# Substitutions in an antibody Fv against nucleoside 2-deoxyribosyltransferase

The target was nucleoside 2-deoxyribosyltransferase from the TACK group.

Target sequence: MKLIVCGPIAYGKIQEIKELQRILKEKGFEVIDQFQEKKVDYSSIEDFRGKKRLAEKIVRNDLKFIEKCDVVVAICDKPSFGTAMEIYYAKGLGKKVIVLNETAQRSPWPIAFADQIVKNKEELIKALLKLGS

Starting Fv, with the heavy chain (HC) and light chain (LC) each numbered sequentially: VH: QVQLVQSGAEVKKPGSSVKVSCKASGGTSDNKIISWVRQAPGQGLEYLGWINLDFGFTKYNEKFKGRVTITADKSTSTAYMELSSLRSEDTAVYYCARMLLYILYAKEPDYWGQGTMVTVSS VL: DVVMTQSPLSLPVTLGQPASISCRSSQSLLYSKDNNGLYWFQQRPGQSPRRLIYKASNRDSGVPDRFSGSGSGTDFTLKISRVEAEDVGVYYCMQSVEEPYTFGQGTKLEIK

Folding the sequences together gives this model.
Amino acid sequence: MKLIVCGPIAYGKIQEIKELQRILKEKGFEVIDQFQEKKVDYSSIEDFRGKKRLAEKIVRNDLKFIEKCDVVVAICDKPSFGTAMEIYYAKGLGKKVIVLNETAQRSPWPIAFADQIVKNKEELIKALLKLGS
Amino acid sequence: QVQLVQSGAEVKKPGSSVKVSCKASGGTSDNKIISWVRQAPGQGLEYLGWINLDFGFTKYNEKFKGRVTITADKSTSTAYMELSSLRSEDTAVYYCARMLLYILYAKEPDYWGQGTMVTVSS
Amino acid sequence: DVVMTQSPLSLPVTLGQPASISCRSSQSLLYSKDNNGLYWFQQRPGQSPRRLIYKASNRDSGVPDRFSGSGSGTDFTLKISRVEAEDVGVYYCMQSVEEPYTFGQGTKLEIK
């Protein structure tokens, strides 16, 4: 069962994704590392206007990782266009989507597309163990 | 229980098109993907593509490049496979199936339609 | 495309004896730890195919325990420990690691 962790990457949020990846790997899950061991360069880009070719390359590459996974774990505490589009893409491919919301969710969209919604990392791990069994 | 019922046998001329239907009924599966597979007389199985009934996403075997079109009608839970520019080698039994290929759905049984014979002859 | 090669293509077997079918892929089917995208199907005469084995080694519900799958990477085997009359048919391996999904040529099992 291959996992991918999706979520917002701006304003240091990429570190929350990496920390969850590490926690899940420590629990024995197979996790796709879409950021590689080196730091993710595009997380420092403040404005993609005028960088369409780069944006297309980044998005195409990110969607390929979604194609390779079995389960998307989506951190949805803050809005992200990328996360929302990755959830939709995953659902269309028949992948499982687990939404992690540690705070109240004001948008119906991640809720409507989620196969499961968990409120914390402990609930997430339990849900993943049940899926993998 | 999921049940897949296909449209009846068809005889077609070369160069024409055929559209086979597959109606899904029953079932509790989360997987809404319908696959299409064909089998020429005395030959093995050949994968054509799939559609997600809820989202309309499709994937095709590139061998059929532009000749196959898979569609769905969500209101009737029906998938359709259309093959155009028919040739004699397209004579086959065409199956629809819920082939649960993703690791999370693999424990659920597969379900197959009864097959639809399509004969292409001049 | 991933090429799936079955051996033998014809397998006459005496009732009550074991049978073994080989499937080889042109590339590794190991897509995650301990998970191979390899499936076995049975097609009895005049019937639609039916899945027997998923992820190389897991029997589907209702499949007799005389059927077993093994292997990893590029080499896979379906075994029937004691062939029964109802086992007559054609057996296919299939990969789901890379689209288009592809089948082996089939192995016709007959009672001799």
């Amino acid at each position: 069962m291959k996992l991918i962790v999706c979520g917002p990457i701006a304003y240091g949020k990429i570190q929350e994704i990496k920390e969850l990846q590490r926690i899940l790997k420590e629990k024995g899950f197979e996790v796709i590392d879409q950021f590689q061991e080196k730091k993710v360069d595009y997380s420092s880009i403040e404005d993609f206007r005028g960088k369409k070719r780069l944006a297309e390359k980044i998005v195409r590459n990110d969607l390929k990782f979604i194609e390779k996974c079995d389960v998307v774990v989506a951190i949805c505490d803050k809005p992200s266009f990328g996360t929302a589009m990755e959830i939709y893409y995953a659902k269309g491919l028949g992948k499982k989507v687990i939404v992690l919301n540690e705070t109240a969710q004001r948008s119906p969209w991640p809720i409507a597309f989620a196969d499961q919604i968990v409120k914390n990392k402990e609930e997430l791990i339990k849900a993943l163990l049940k899926l993998g069994s | 229980q999921v049940q897949l019922v296909q449209s009846g046998a068809e005889v077609k001329k070369p160069g024409s098109s055929v559209k086979v239907s597959c109606k899904a009924s029953g079932g509790t599966s989360d997987n809404k993907i319908i696959s299409w597979v064909r089998q020429a007389p005395g030959q093995g199985l050949e994968y054509l593509g799939w559609i997600n009934l809820d989202f309309g996403f499709t994937k095709y075997n590139e061998k059929f490049k532009g000749r196959v079109t898979i569609t769905a009608d969500k209101s009737t839970s029906t998938a359709y496979m259309e093959l155009s520019s028919l040739r004699s080698e397209d004579t086959a039994v065409y199956y629809c199936a819920r082939m649960l290929l993703y690791i999370l759905y693999a424990k659920e049984p597969d379900y197959w339609g009864q097959g639809t014979m399509v004969t292409v002859s001049s | 495309d991933v090429v799936m090669t079955q051996s033998p293509l014809s397998l006459p077997v005496t009732l009550g004896q074991p049978a073994s079918i080989s499937c080889r892929s042109s590339q590794s089917l190991l897509y995650s730890k301990d998970n191979n995208g390899l499936y076995w199907f049975q097609q009895r005469p005049g019937q639609s195919p039916r899945r027997l084995i998923y992820k190389a080694s897991n029997r589907d519900s209702g499949v007799p325990d005389r059927f077993s799958g093994s292997g990893s990477g590029t080499d896979f085997t379906l075994k029937i420990s004691r062939v029964e009359a109802e086992d007559v048919g054609v057996y296919y391996c299939m990969q789901s690691v890379e689209e288009p999904y592809t089948f082996g040529q089939g192995t016709k099992l007959e009672i001799k």

All structures and outcomes here were computed, and none was confirmed by experiment.

## Trial 1: HC I33T and HC Y105F

The variant with HC I33T and HC Y105F was predicted to lose affinity relative to the starting design. HC Ile33 had only grazed target Leu93 and Gly94, while HC Tyr105 lay against target Gly94 and Lys96. The substitutions made the first side chain smaller and more polar and removed the hydroxyl from the second. The variant could not be placed reliably on the target, and either change could have been responsible. Neither was kept.

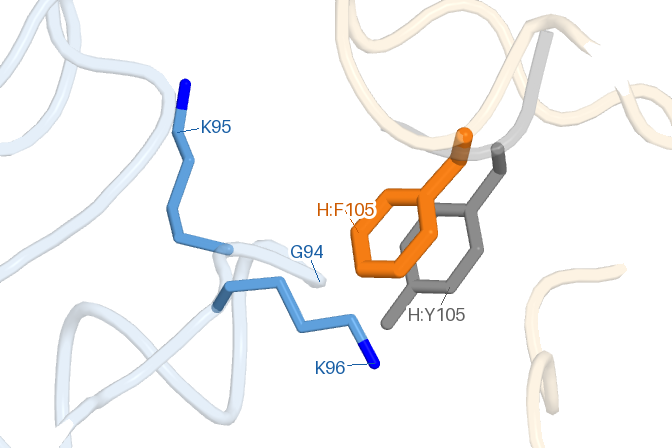
HC Y105F, overlaid on the earlier design's pose near target Gly94, Lys95 and Lys96, with the old side chain gray, the new one orange and target residues blue. Here and below, any dashes link polar atoms that lie close in one sampled model; only those that persist from model to model count as bonds in the text.

## Trial 2: LC Y31H

The LC Y31H variant's predicted affinity appeared higher than the starting design's. In CDR-L1, LC Tyr31 had made a backbone hydrogen bond to target Lys2 and rested against target Asp70. Histidine preserved both interactions, added a hydrogen bond to Asp70 and packed against Lys2. HC Leu104 also came into contact with target Asp70. The smaller ring, with its hydrogen-bonding nitrogens, probably suited the carboxylate better. The substitution was carried forward.

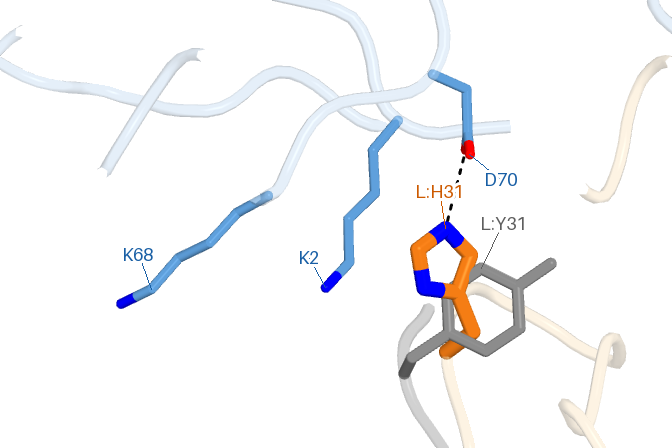
LC Y31H beside target Lys2, Lys68 and Asp70.

## Trial 3: HC D30G and HC Y102L

With HC D30G and HC Y102L, the modelled complex was tighter than that of the best design so far. Glycine gave up the salt bridge between HC Asp30 and target Lys96. HC Tyr102 had leaned on target Leu93 and hydrogen-bonded to its backbone, whereas leucine sat against target Gly94. In addition, HC Ile103 lost contact with target Asp70, and HC Tyr105 with target Lys96.

These changes, mostly losses, did not explain the gain, and neither substitution was tested alone. Both were kept.

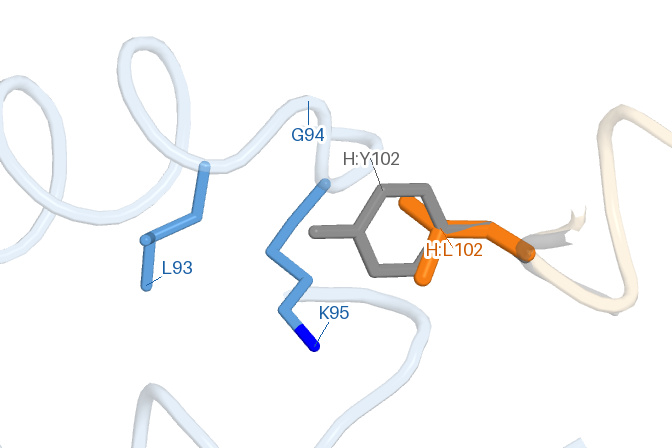
HC Y102L beside target Leu93, Gly94 and Lys95.

## Trial 4: HC F55I and HC F57E

Benchmarked against the best design so far, the variant with HC F55I and HC F57E ranked far lower for predicted binding. The two CDR-H2 rings had covered a helical patch, HC Phe55 meeting target Tyr88, Lys91, Gly92 and Phe113, and HC Phe57 meeting target Tyr88, Tyr89 and Gly92. No dependable binding geometry emerged for the variant. Removing both rings while bringing a charge to a largely aromatic surface was a plausible cause. The pair was discarded.

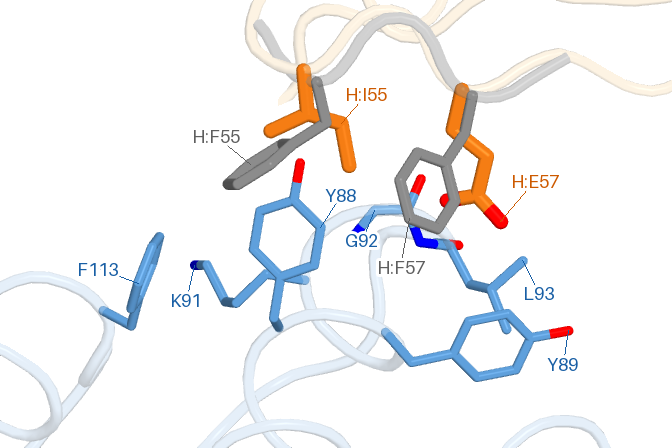
HC F55I and HC F57E, overlaid on the earlier design's pose near target Tyr88, Tyr89, Lys91, Gly92, Leu93 and Phe113.

## Trial 5: HC F55L

Against the best design so far, the HC F55L variant roughly tied on predicted affinity. Leucine reached the same target residues as phenylalanine: Tyr88, Lys91, Gly92 and Phe113. Elsewhere, HC Leu104 exchanged contact with target Asp70 for target Leu131. The tie suggested that a hydrophobic side chain of sufficient reach could stand in for the aromatic ring. With no gain, HC Phe55 stayed.

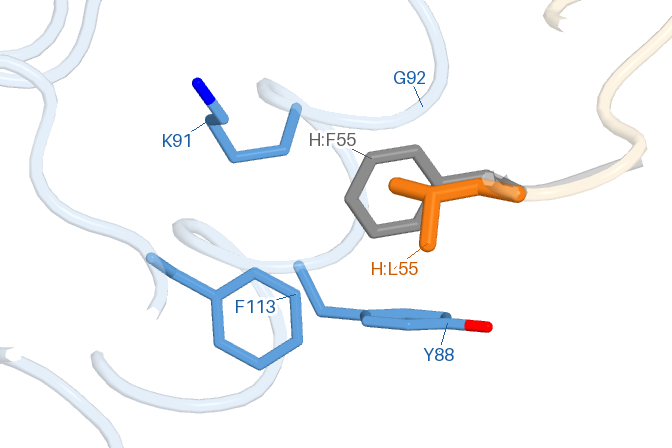
HC F55L among target Tyr88, Lys91, Gly92 and Phe113.

## Trial 6: LC H31D

The LC H31D variant was predicted to lose much of the affinity of the best design so far. LC His31 had hydrogen-bonded to target Lys2 and Asp70 and packed against the latter. The aspartate variant's position on the target was uncertain, but a carboxylate here would probably repel target Asp70, a problem that neither tyrosine nor histidine posed. Histidine was retained.

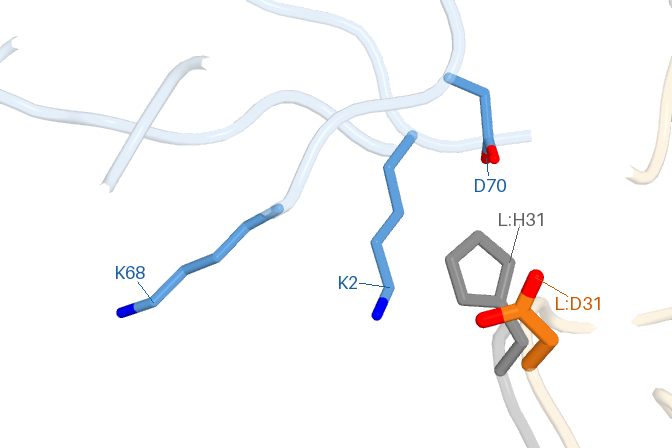
LC H31D near target Lys2, Lys68 and Asp70.

## Trial 7: LC N35Y

The LC N35Y variant's computed affinity appeared far lower than that of the best design so far. LC Asn35 had only brushed target Met1, and the tyrosine variant gave no trustworthy complex. The bulky ring may have crowded the target's N-terminus or disturbed CDR-L1, so a marginal contact did not necessarily mean spare room. Asparagine stayed.

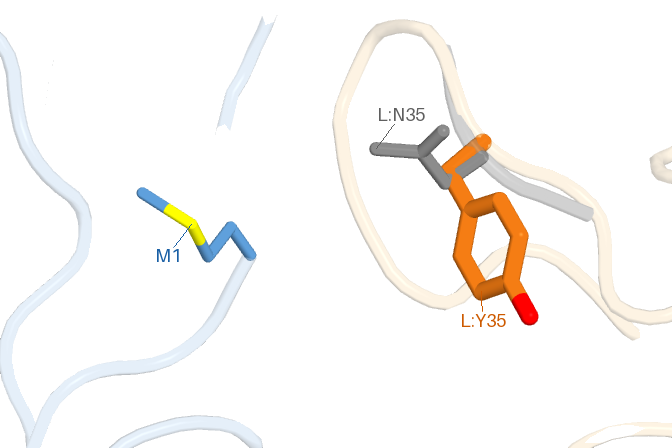
LC N35Y, overlaid on the earlier design's pose near target Met1.

## Trial 8: HC P109G

The HC P109G variant formed a tighter predicted complex than the best design so far. Neither proline nor glycine at this CDR-H3 position touched the target consistently, so direct contacts offered no explanation. Proline restricts the backbone and glycine frees it, which may have let the loop's contacting residues settle more favorably. The substitution was carried forward.

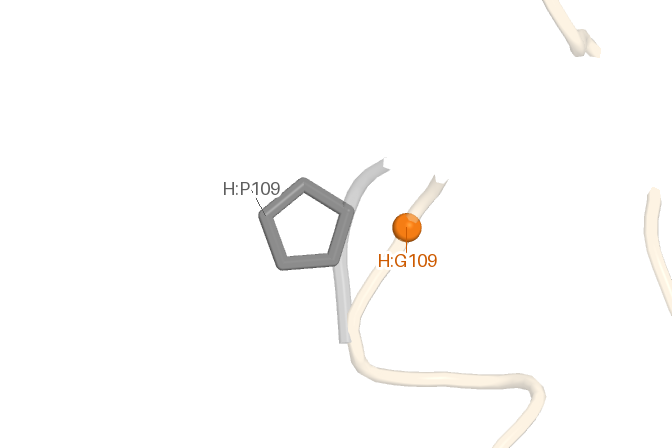
HC P109G, with no target residue close enough to be drawn.

## Trial 9: HC F55V

Compared with the best design so far, the HC F55V variant ranked lower for predicted binding. Valine still touched target Tyr88 and Gly92 but lost the contacts that phenylalanine made with target Lys91 and Phe113. Since leucine had kept them all, hydrophobic character alone seemed insufficient: the beta-branched valine was probably too short to span the patch. It was not kept.

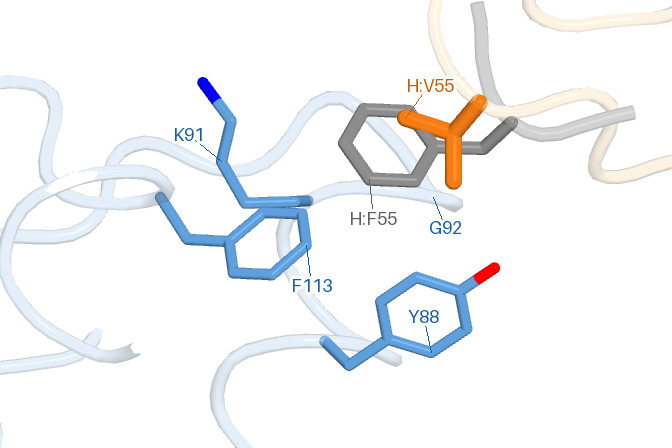
HC F55V with target Tyr88, Lys91, Gly92 and Phe113.

## Trial 10: HC F55E

Against the best design so far, the HC F55E variant lost on predicted affinity. Glutamate retained contact with target Lys91 and Gly92 but gave up the rings of target Tyr88 and Phe113. Any attraction to the lysine apparently failed to repay the lost nonpolar packing. HC Phe55 again remained.

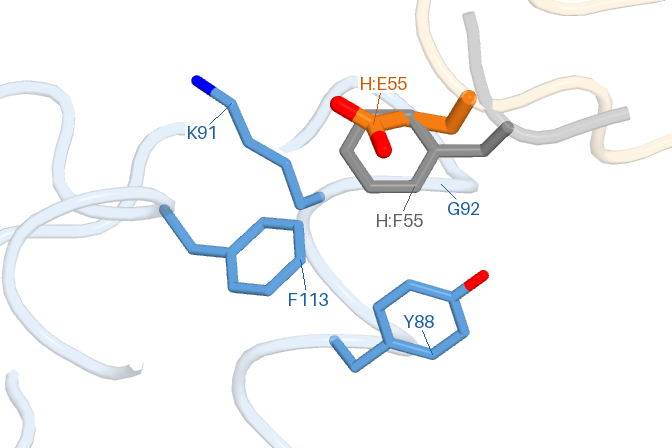
HC F55E with target Tyr88, Lys91, Gly92 and Phe113.

## Trial 11: HC F57P and HC L102Y

The variant with HC F57P and HC L102Y was predicted to fall far below the best design so far in affinity. HC Phe57 had covered target Tyr88, Tyr89 and Gly92, and HC Leu102 had touched target Gly94. The new contacts could not be assigned with confidence. Proline removed an aromatic ring and may have distorted CDR-H2, while tyrosine restored the starting residue at HC position 102. Their effects were not separated, and both were dropped.

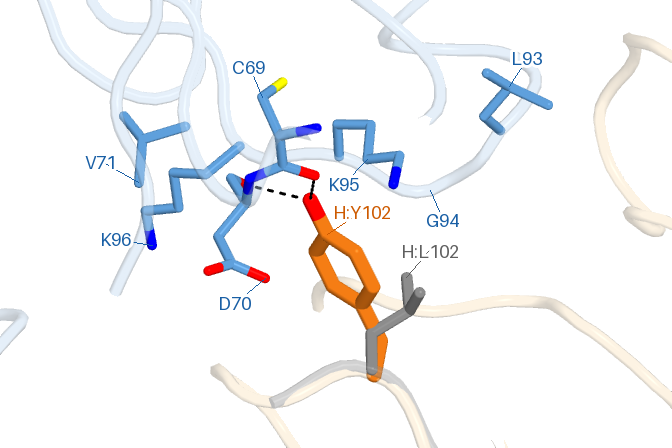
HC L102Y near target Asp70, Val71, Leu93, Gly94, Lys95 and Lys96.

## Trial 12: HC L104V and LC G37L

With HC L104V and LC G37L, computed affinity appeared higher than in the best design so far. HC Leu104 had packed against target Met1, Asp70 and Lys96, and valine kept Met1 and Lys96. LC position 37 had no persistent target contact as either glycine or leucine.

New packing appeared between HC Phe57 and target Leu93, HC Leu102 and target Lys95, and HC Ile103 and target Met1. The smaller valine may have let neighboring residues approach, or the added leucine may have supported the loops from within the antibody. Neither could be credited alone, and both were carried forward.

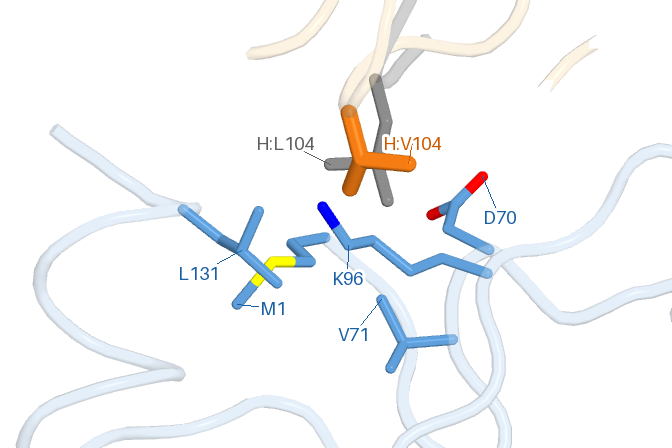
HC L104V with target Met1, Asp70, Val71, Lys96 and Leu131.

## Trial 13: HC V104N

The modelled complex with the HC V104N variant was about as tight as that of the best design so far. Asparagine kept valine's contact with target Lys96, lost target Met1 and hydrogen-bonded to the backbone of target Asp70. HC Leu102 also parted from target Lys95. The new polar bond seemed to offset the lost packing, and valine was retained.

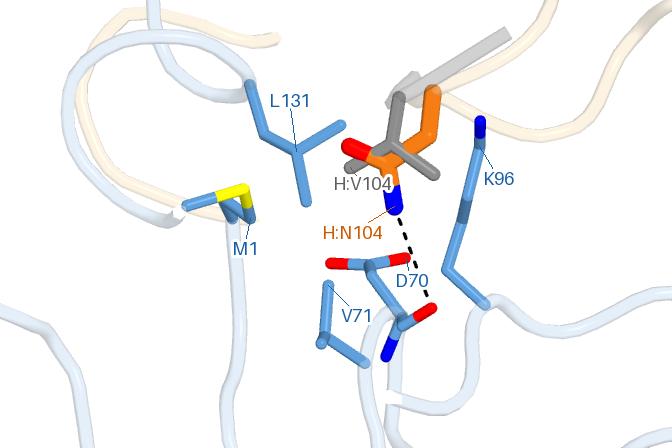
HC V104N with target Met1, Asp70, Val71, Lys96 and Leu131.

## Trial 14: HC N52L and HC Y105K

Benchmarked against the best design so far, the variant with HC N52L and HC Y105K ranked much lower for predicted binding. HC Asn52 had hydrogen-bonded to the backbone of target Lys91 and Gly92, near the end of a helix, while HC Tyr105 rested on target Lys96. The prediction settled on no reliable arrangement. A leucine side chain could not supply those hydrogen bonds, and lysine could have been repelled by target Lys96, so both may have contributed. Neither was kept.

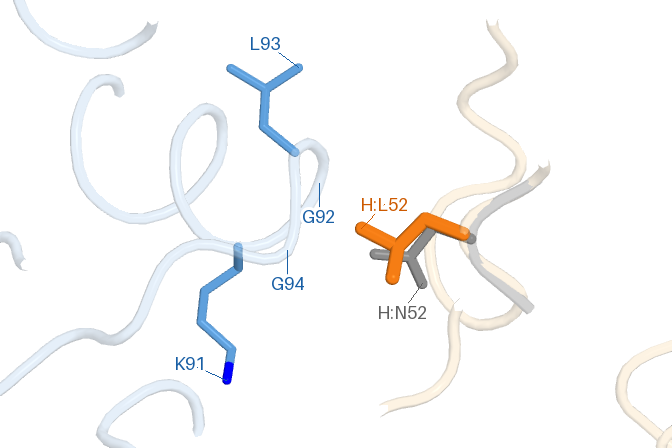
HC N52L, overlaid on the earlier design's pose near target Lys91, Gly92, Leu93 and Gly94.

## Trial 15: HC Y105K

Against the best design so far, HC Y105K alone lost on predicted affinity. Where tyrosine had lain against target Lys96, lysine only skimmed target Lys130, Leu131 and Ser133. HC Asn31 lost its hydrogen bond to the backbone of target Gly94. Packing also disappeared between HC Leu102 and target Lys95, and between LC His31 and target Asp70.

A ring probably suited target Lys96 better than another positive charge did. The loss was smaller than in trial 14, suggesting that HC N52L had added harm of its own. Tyrosine stayed.

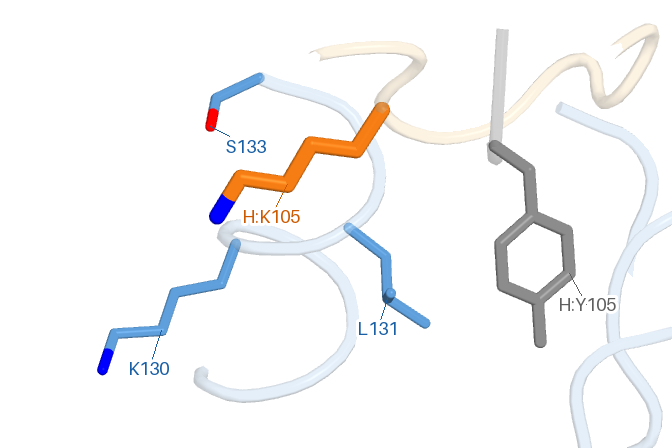
HC Y105K, with the old binder overlaid on the new pose near target Lys130, Leu131 and Ser133.

## Trial 16: HC I33Q

The HC I33Q variant was predicted to lose a great deal of affinity relative to the best design so far. Isoleucine had made glancing contact with target Leu93 and Gly94, and glutamine with Leu93 alone. The hydrogen bond from HC Asn31 to the backbone of target Gly94 also vanished. These modest changes did not fully explain so large a drop, although isoleucine may have helped hold the loops in shape. Glutamine was rejected.

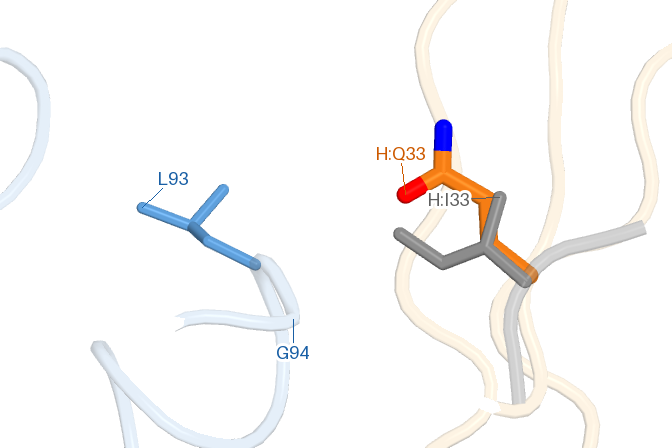
HC I33Q beside target Leu93 and Gly94.

## The final design

The best design overall came from trial 12 and ranked far above the start for predicted binding. It carried HC D30G, Y102L, L104V and P109G, together with LC Y31H and G37L. Its interface was predicted with moderate confidence.

Final sequence: VH: QVQLVQSGAEVKKPGSSVKVSCKASGGTSGNKIISWVRQAPGQGLEYLGWINLDFGFTKYNEKFKGRVTITADKSTSTAYMELSSLRSEDTAVYYCARMLLLIVYAKEGDYWGQGTMVTVSS VL: DVVMTQSPLSLPVTLGQPASISCRSSQSLLHSKDNNLLYWFQQRPGQSPRRLIYKASNRDSGVPDRFSGSGSGTDFTLKISRVEAEDVGVYYCMQSVEEPYTFGQGTKLEIK

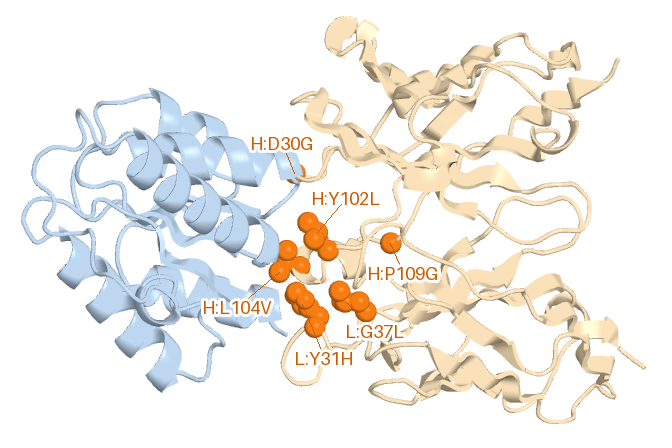
The whole final complex, with the target pale blue, the binder pale orange and side chains that differ from the start as orange spheres.

## What this target wanted from a binder

On the target's helical patch around Tyr88 and Gly92, the predictions favored broad hydrophobic coverage. Phenylalanine or leucine served at HC position 55, alongside HC Phe57 and the backbone-binding amide of HC Asn52, although those two were changed only in paired substitutions. HC Trp50, never varied, covered target Leu93.

Around target Lys2 and Asp70, they favored a hydrogen-bonding histidine at LC position 31, with LC Ser32 and LC Lys33 bonding to target Met1 and Glu30. In CDR-H3, the preferred design placed HC Leu102 and HC Ile103 against target loops, a compact valine at HC position 104 (asparagine did about as well) and the ring of HC Tyr105 against target Lys96. Away from the contacts, it had HC Gly109, plus HC Gly30 and LC Leu37, the latter two of unknown individual value.

The predictions disfavored a short or acidic side chain at HC position 55, an acid facing target Asp70 and a lysine facing target Lys96. They also disfavored glutamine at HC position 33 and tyrosine at LC position 35, where the original residues scarcely met the target.